# Fitting a nanobody to a peptidase C26 family protein

How do you grip a surface that carries both kinds of charge? This site on a peptidase C26 family protein from Actinomycetes combines an arginine-rich helix, an acidic loop and a small nonpolar patch at the end of the chain. A binder must pay for any water it displaces from those charges with contacts of its own.

The target sequence: MNDERPVIAVTLDFSILPGFVHWKDMFRGLVAADAVPLAIDCGRPRTDLEHLLSTVDGLLISGGSDVDPALYGGDTNDPLVTRINRDLDENELTALRIARTRGIPVLAICRGAQLTNVALGGTLYADLARDRQGETRHSRSEKALARALHLVTIEAGTLLAKWMGVDGTVAVNSQHHQGIRVLASSARAAAYTDDGLTEAFEIDDEDIVAVQWHPEVLWRTEAHAMQLLRGFANRCAQSALGV

The starting nanobody: QVQLQESGGGLVAAGGSLRLSCAASGNLDDILRIGWYRQAPGKERELVASITDNGRTGYADSVKGRFTISRDNAKNTVYLAMASLKPEDTAVYYCAAVVAGKNIGTPRKRGEPDYWGQGTQVTVSS

Predicted complex (target, then binder):
């Protein structure tokens, strides 16, 4: 019997907050999942993340700017990589490291999934349209994010499938021009497109799940998105008590 | 590093009570939670109760309403008050701690405590 809702830290960048609807929907989605979201501005230098993360039950690494190619051996002069915020990268890498050491469950979304893969030693396509030819479209205007754009196959027996309550083919939204190129060797791919792009991965025994789509936008209309947020929140509550 | 010392075990008649103590010493500022685990003969070790550094508690279904975990911060001691004991509660009881670490690249696996005590035997006679 747990009477207390899990507190979930959400990394975000306050410098773009007024125009970034994903964070408003994310907070509302976490509340709908019976959690208490706590915003952490990672867009500026921080030295207090160890203390902050000792007080929360879960970590959500949210979307935002492109990941600095220096972190995965990419081209630092790439003209299609824009709006890098090195403080955001550094703080999210630090938060992930702390969460892993403390055993705090992690859900990483969109940019968060890309950053998590890079933190674990993987690489990214800097721009999918230029660097990878596939049939699946991954970008649409922000106003269209409430609609599914393409299909992914959720692998049975994964932690992702357990949190979502479903496996097999689901329709997801998409708003990203980068994508996972080499998945970190410690991670298991958990979802992919028909043309083979990794769209989710996990580290099962560390309670880390990463998705490339935006469940925080879809949760009002798609059961699988709401269930992903609930599965994550439930895991955070159980983990806080040692289960 | 943290050291844990259990005490308070023994033989008790069914329906009776015991209170176990877990005294913690060492680098205590980093403790995130302390849990009581038990292992009956031929069975796997199971979490019985836990208490976090901010005072949240959790219990296994098999002991809810009968066991209470509490902490005395002045004595750095966690207690497990066991009431209405049943023969099925017979086990070696272990105290275990999860601590904060700064060991980059050494992740914690799900549910794994960092430090264990030596254990104390609880035997409930019918």
């Amino acid at each position: 019997m747990n009477d207390e809702r899990p507190v979930i830290a959400v990394t975000l960048d306050f410098s773009i907050l007024p125009g970034f609807v994903h964070w408003k929907d994310m907070f509302r989605g976490l509340v709908a999942a019976d959690a208490v979201p706590l915003a952490i501005d990672c867009g500026r230098p921080r030295t207090d993340l160890e203390h902050l993360l000792s007080t929360v039950d879960g970590l959500l690494i949210s979307g935002g700017s492109d990941v600095d190619p220096a972190l995965y051996g990419g081209d630092t002069n790439d003209p299609l990589v824009t709006r890098i915020n090195r403080d955001l990268d550094e703080n999210e890498l630090t938060a992930l490291r702390i969460a892993r050491t403390r055993g705090i469950p992690v859900l990483a979304i969109c940019r968060g999934a890309q950053l998590t893969n890079v933190a674990l030693g993987g690489t990214l396509y800097a721009d999918l349209a230029r660097d990878r030819q596939g049939e699946t479209r991954h970008s649409r205007s922000e106003k269209a994010l409430a609609r599914a754009l393409h299909l992914v196959t959720i692998e049975a027996g994964t932690l992702l499938a357990k949190w979502m309550g479903v496996d097999g083919t689901v329709a997801v939204n998409s708003q990203h021009h980068q994508g996972i190129r080499v998945l970190a060797s410690s991670a298991r791919a958990a979802a992919y497109t028909d043309d083979g792009l990794t769209e989710a991965f996990e580290i099962d025994d560390e309670d880390i799940v990463a998705v490339q789509w935006h469940p925080e936008v879809l949760w009002r209309t798609e059961a699988h998105a709401m269930q992903l947020l609930r599965g994550f929140a439930n895991r955070c509550a159980q983990s806080a008590l040692g289960v | 590093q943290v050291q844990l010392q259990e005490s308070g075990g023994g033989l008790v008649a069914a329906g009776g009570s015991l209170r176990l103590s877990c005294a913690a010493s060492g680098n205590l500022d980093d403790i995130l939670r302390i849990g009581w685990y038990r292992q009956a003969p031929g069975k796997e070790r199971e979490l019985v109760a836990s208490i976090t550094d901010n005072g949240r508690t959790g219990y296994a279904d098999s002991v809810k309403g009968r066991f209470t975990i509490s902490r005395d911060n002045a004595k750095n001691t966690v207690y497990l008050a066991m009431a209405s004991l049943k023969p099925e509660d017979t086990a070696v009881y272990y105290c275990a701690a999860v601590v904060a670490g700064k060991n980059i690249g050494t992740p914690r696996k799900r549910g794994e405590p960092d430090y264990w005590g030596q254990g104390t035997q609880v035997t409930v006679s019918s």

All structures and outcomes here are computed predictions, untested by experiment. Numbering runs sequentially along each chain, without an antibody scheme.

Initially, the nanobody's third binding loop, CDR3, spans the helix and the acidic loop, while CDR1, CDR2 and the framework meet the target's tail. Each mutant is built from and compared with the best design so far, called the reference.

1. Threonine 52 to proline in CDR2, together with arginine 108 to asparagine in CDR3, is expected to hurt badly. Thr52 only grazes target Ala240, but Arg108 hydrogen-bonds to the backbone of target Arg100, Thr101 and Arg102 and rests against Arg102 and Gly103. The mutant cannot be placed reliably. Asparagine may lack the reach, or proline may distort CDR2, and the pair cannot be separated.

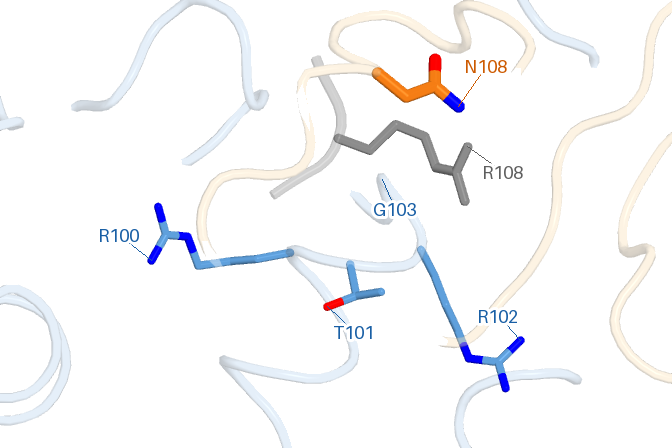
Arginine 108 to asparagine, overlaid on the earlier pose, with the old side chain gray, the new one orange and target Arg100 through Gly103 blue. These views use one predicted model apiece and draw its polar contacts as dashes; the text follows the consensus of the predictions, so the two can differ.

2. Lysine 102 to serine in CDR3 is expected to hurt severely. The lysine has no lasting target contact, yet its replacement leaves no dependable binding pose. The contacts do not explain this.

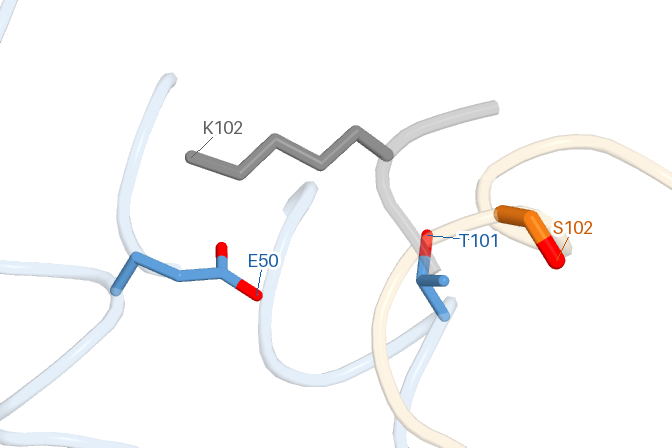
Lysine 102 to serine, overlaid on the earlier pose, with target Glu50 and Thr101.

3. Alanine 100 to glutamine and proline 107 to histidine, both in CDR3, are expected to hurt greatly. Ala100 just brushes target Arg102, whereas Pro107 sits against target Arg100 and Glu206, linking helix and acidic loop. The mutant's position is uncertain. Losing the rigid ring could be responsible, but so could glutamine's bulk.

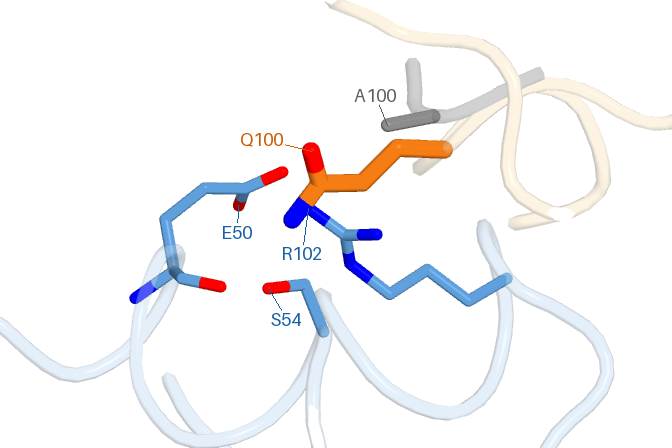
Alanine 100 to glutamine, overlaid on the earlier pose, with target Glu50, Ser54 and Arg102.

4. Changing CDR3 arginine 110 to serine is expected to hurt a great deal. Arg110 forms salt bridges with target Asp204 and Asp207 and hydrogen-bonds to the backbone of Asp204 and Asp205. With serine, no convincing pose emerges. A long, positive side chain appears to suit this acidic loop, despite the like charge of target Arg235 nearby.

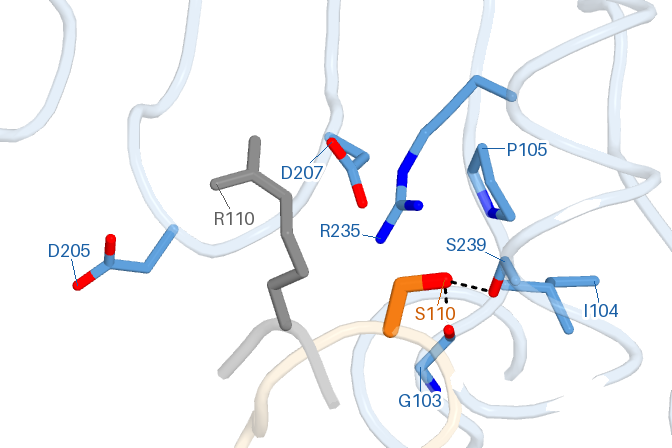
Arginine 110 to serine, with target residues including Asp205, Asp207 and Arg235.

5. Glycine 105 to aspartate in CDR3 is expected to help, and this mutant becomes the reference. Neither residue holds a steady target contact, so there is no direct explanation. Aspartate might restrict the loop's motion or complement the positive helix from a distance.

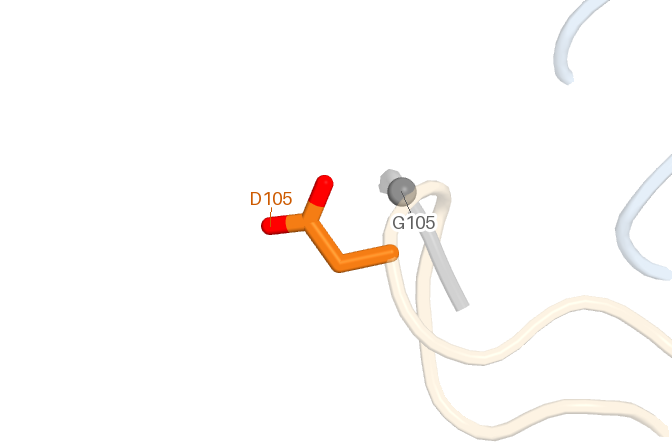
Glycine 105 to aspartate, with no target residue near enough to draw.

6. Next door, isoleucine 104 to threonine is expected to help greatly, and it joins Asp105 in the reference. Both residues lie against target Arg97, but Thr104 also hydrogen-bonds through its own backbone to target Arg100. A smaller, polar side chain may settle more comfortably among these arginines.

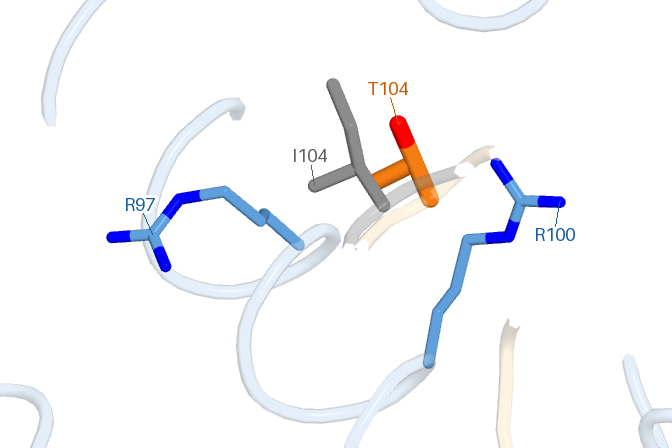
Isoleucine 104 to threonine, with target Arg97 and Arg100.

7. Combining threonine 104 to leucine with lysine 109 to arginine in CDR3 is expected to hurt. Leu104 keeps the contact with target Arg97 and the hydrogen bond to Arg100, and adds packing against Arg100. Arg109 still touches target Asp205 but lacks the salt bridge that lysine makes in the reference. Either the greasier leucine or the lost charge pair could be the cost.

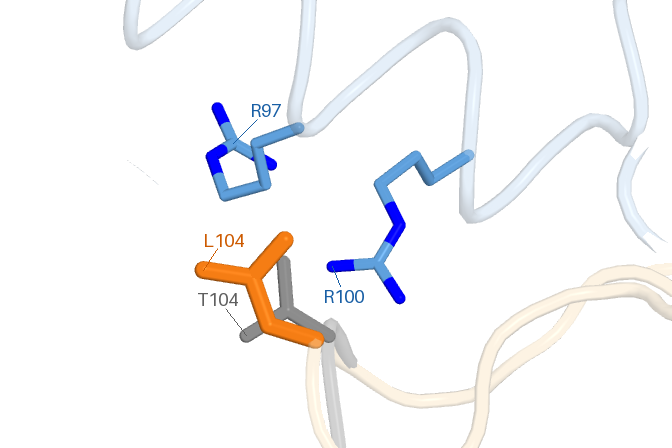
Threonine 104 to leucine, with target Arg97 and Arg100.

8. Arginine 56 to asparagine in CDR2, with proline 107 to glutamine in CDR3, is expected to hurt badly. In the reference, Arg56 pairs with target Glu4 and Asp57, and Pro107 leans on target Arg100 and Glu206. The mutant gives up both a charge and a rigid ring and has no trustworthy pose. Either loss might account for that.

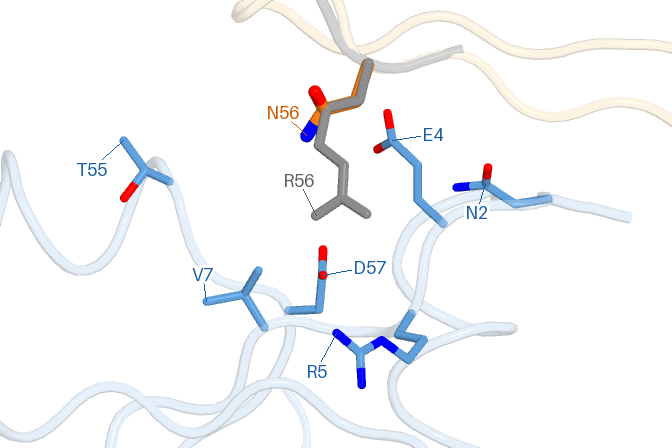
Arginine 56 to asparagine, overlaid on the earlier pose, with target residues including Glu4 and Asp57.

9. Alone, lysine 109 to arginine is expected to make little difference, so the reference keeps lysine. This time arginine retains the salt bridge to target Asp205 and also reaches Glu206, for no evident gain. Either positive residue seems acceptable, which points toward leucine as the trouble in mutant 7.

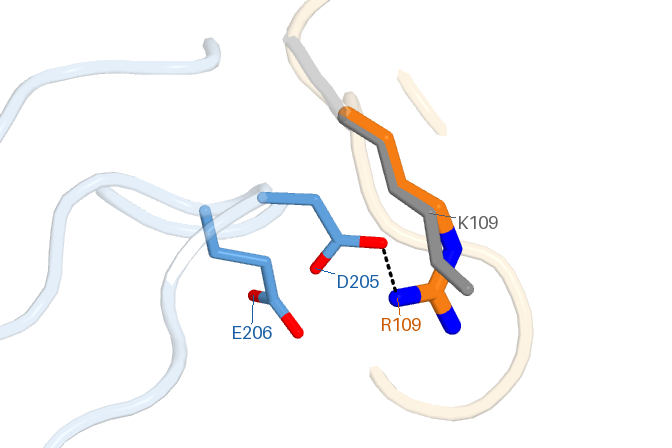
Lysine 109 to arginine, with target Asp205 and Glu206.

10. Glycine 101 to arginine in CDR3 is expected to hurt. Gly101 shares a backbone hydrogen bond with target Thr101, which arginine only skims. Elsewhere, binder Leu32 and Asp53 lose their hold on target Arg102, and binder Asn54 loses its hydrogen bond to target Ser54. The larger residue seems to shift the loops without, in this mutant, earning anything back.

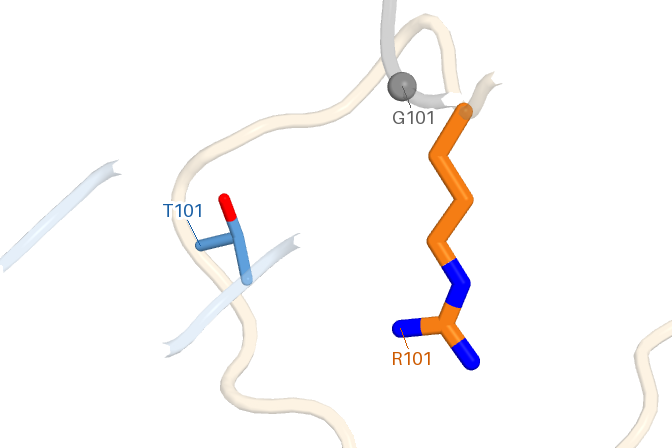
Glycine 101 to arginine near target Thr101, with the old binder overlaid on the new pose.

11. In CDR1, arginine 33 to serine is expected to hurt severely. Arg33 lies against target Gly242, which serine hardly reaches, and the hydrogen bond from binder Thr104 to target Arg100 also disappears. Since Arg33 has no salt bridge to the target, its length may be what matters.

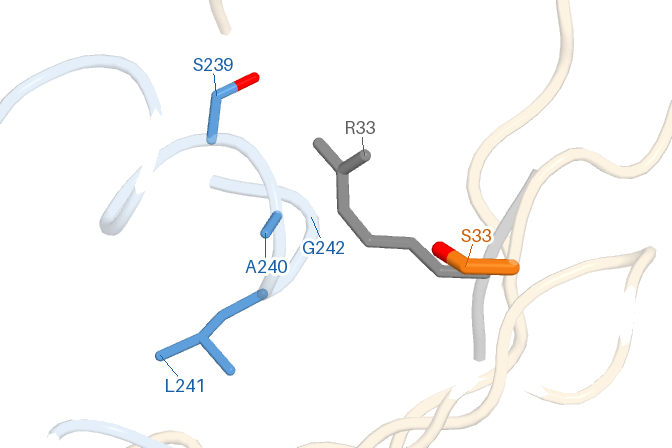
Arginine 33 to serine, with target Ser239 through Gly242.

12. The CDR2 replacement of asparagine 54 to leucine is expected to hurt greatly. Binder Asn54 hydrogen-bonds to the backbone of target Ser54, while leucine merely rests against Ser54 and Thr55. Covering polar groups without offering them a partner is probably a poor trade.

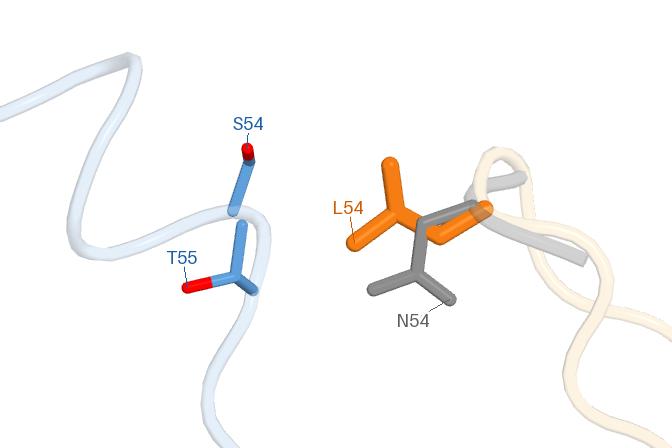
Asparagine 54 to leucine, with target Ser54 and Thr55.

13. Arginine 108 to glycine in CDR3 is expected to hurt badly. In the reference, Arg108 bonds backbone to backbone with target Arg100 and lies along Arg102 and Gly103. Glycine could in principle keep that bond, yet no reliable pose remains. This suggests that the side chain's packing matters, or that glycine leaves the loop too flexible.

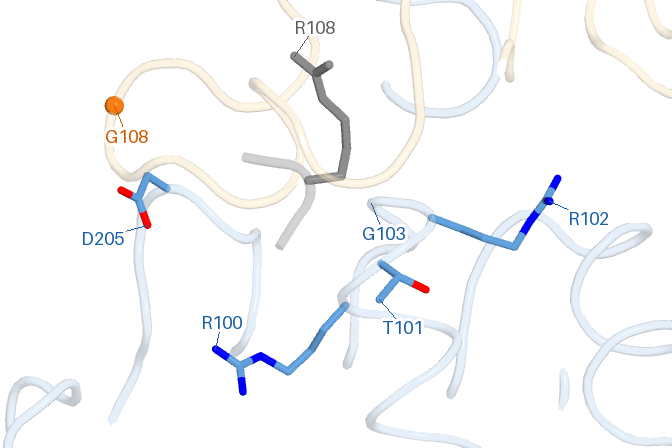
Arginine 108 to glycine, overlaid on the earlier pose, with target Arg100 through Gly103 and Asp205.

14. Together, leucine 32 to isoleucine and arginine 33 to leucine are expected to hurt a great deal. These CDR1 neighbors contact target Arg102 and Gly242 respectively, and the mutant cannot be positioned with confidence. Harm from losing Arg33 would agree with mutant 11, though isoleucine's different branching may contribute.

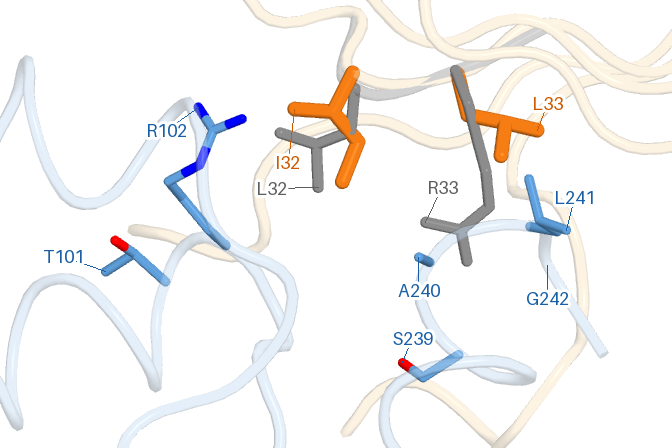
Leucine 32 to isoleucine and arginine 33 to leucine, overlaid on the earlier pose, with target residues including Arg102 and Gly242.

15. Asparagine 103 to tyrosine in CDR3 is expected to hurt severely. Asn103 makes only glancing contact with target Thr101, yet the mutant has no dependable pose. So slight a contact explains little, although the ring may not fit the loop's shape.

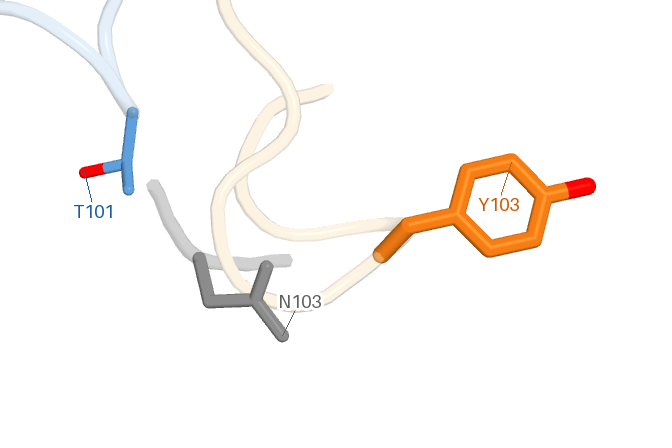
Asparagine 103 to tyrosine, overlaid on the earlier pose, with target Thr101.

16. Glycine 101 to arginine, paired with proline 113 to valine in CDR3, is expected to help, and both enter the reference. Arg101 again only skims target Thr101, and the losses seen in mutant 10 recur. Now, however, binder Asp105 packs and forms a salt bridge with target Arg97, and framework Leu47 reaches target Val243. Only Val113 distinguishes this mutant from mutant 10, so it makes the difference when Arg101 is present. Neither proline nor valine contacts the target steadily, suggesting that removing proline lets the loop rearrange.

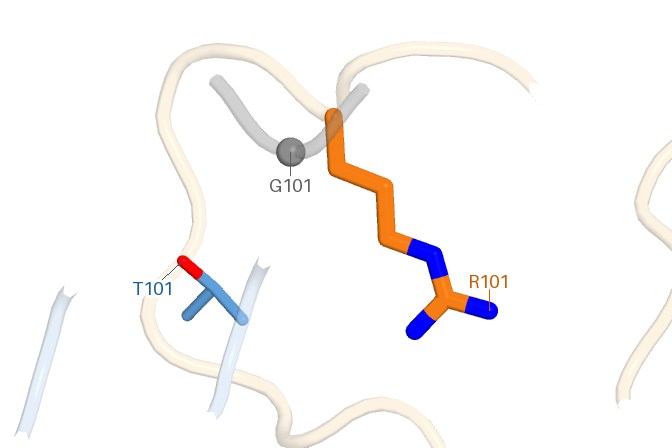
Glycine 101 to arginine beside target Thr101, with the old binder laid over the new pose.

Mutant 16 is the best design overall, with a predicted interface that is confident and far better than the starting one. It carries glycine 101 to arginine, isoleucine 104 to threonine, glycine 105 to aspartate and proline 113 to valine.

Its sequence: QVQLQESGGGLVAAGGSLRLSCAASGNLDDILRIGWYRQAPGKERELVASITDNGRTGYADSVKGRFTISRDNAKNTVYLAMASLKPEDTAVYYCAAVVARKNTDTPRKRGEVDYWGQGTQVTVSS

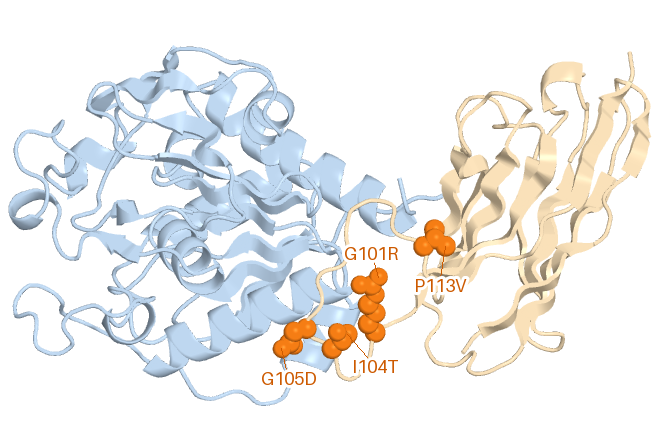
The final complex, with the target pale blue, the binder pale orange and side chains that differ from the start as orange spheres.

The predictions favor a CDR3 that answers each charged patch with its opposite. Binder Arg110 and a lysine or arginine at 109 face the acidic loop, while Asp105 meets target Arg97. Between them, binder Pro107 and Arg108 fit against the end of the helix. Position 104 does best with small, polar threonine, although it has no steady contact in the final model, and Arg101 is favored only alongside Val113.

Outside CDR3, the predictions favor keeping the binder's long Arg33 against the target's tail, where Leu47 and Ser50, both unvaried, also sit, and keeping positive Arg56 opposite target Asp57. They argue against shortening the interface arginines, putting leucine at binder position 54 or 104, and treating binder Lys102 or Asn103 as free to change just because they make little contact.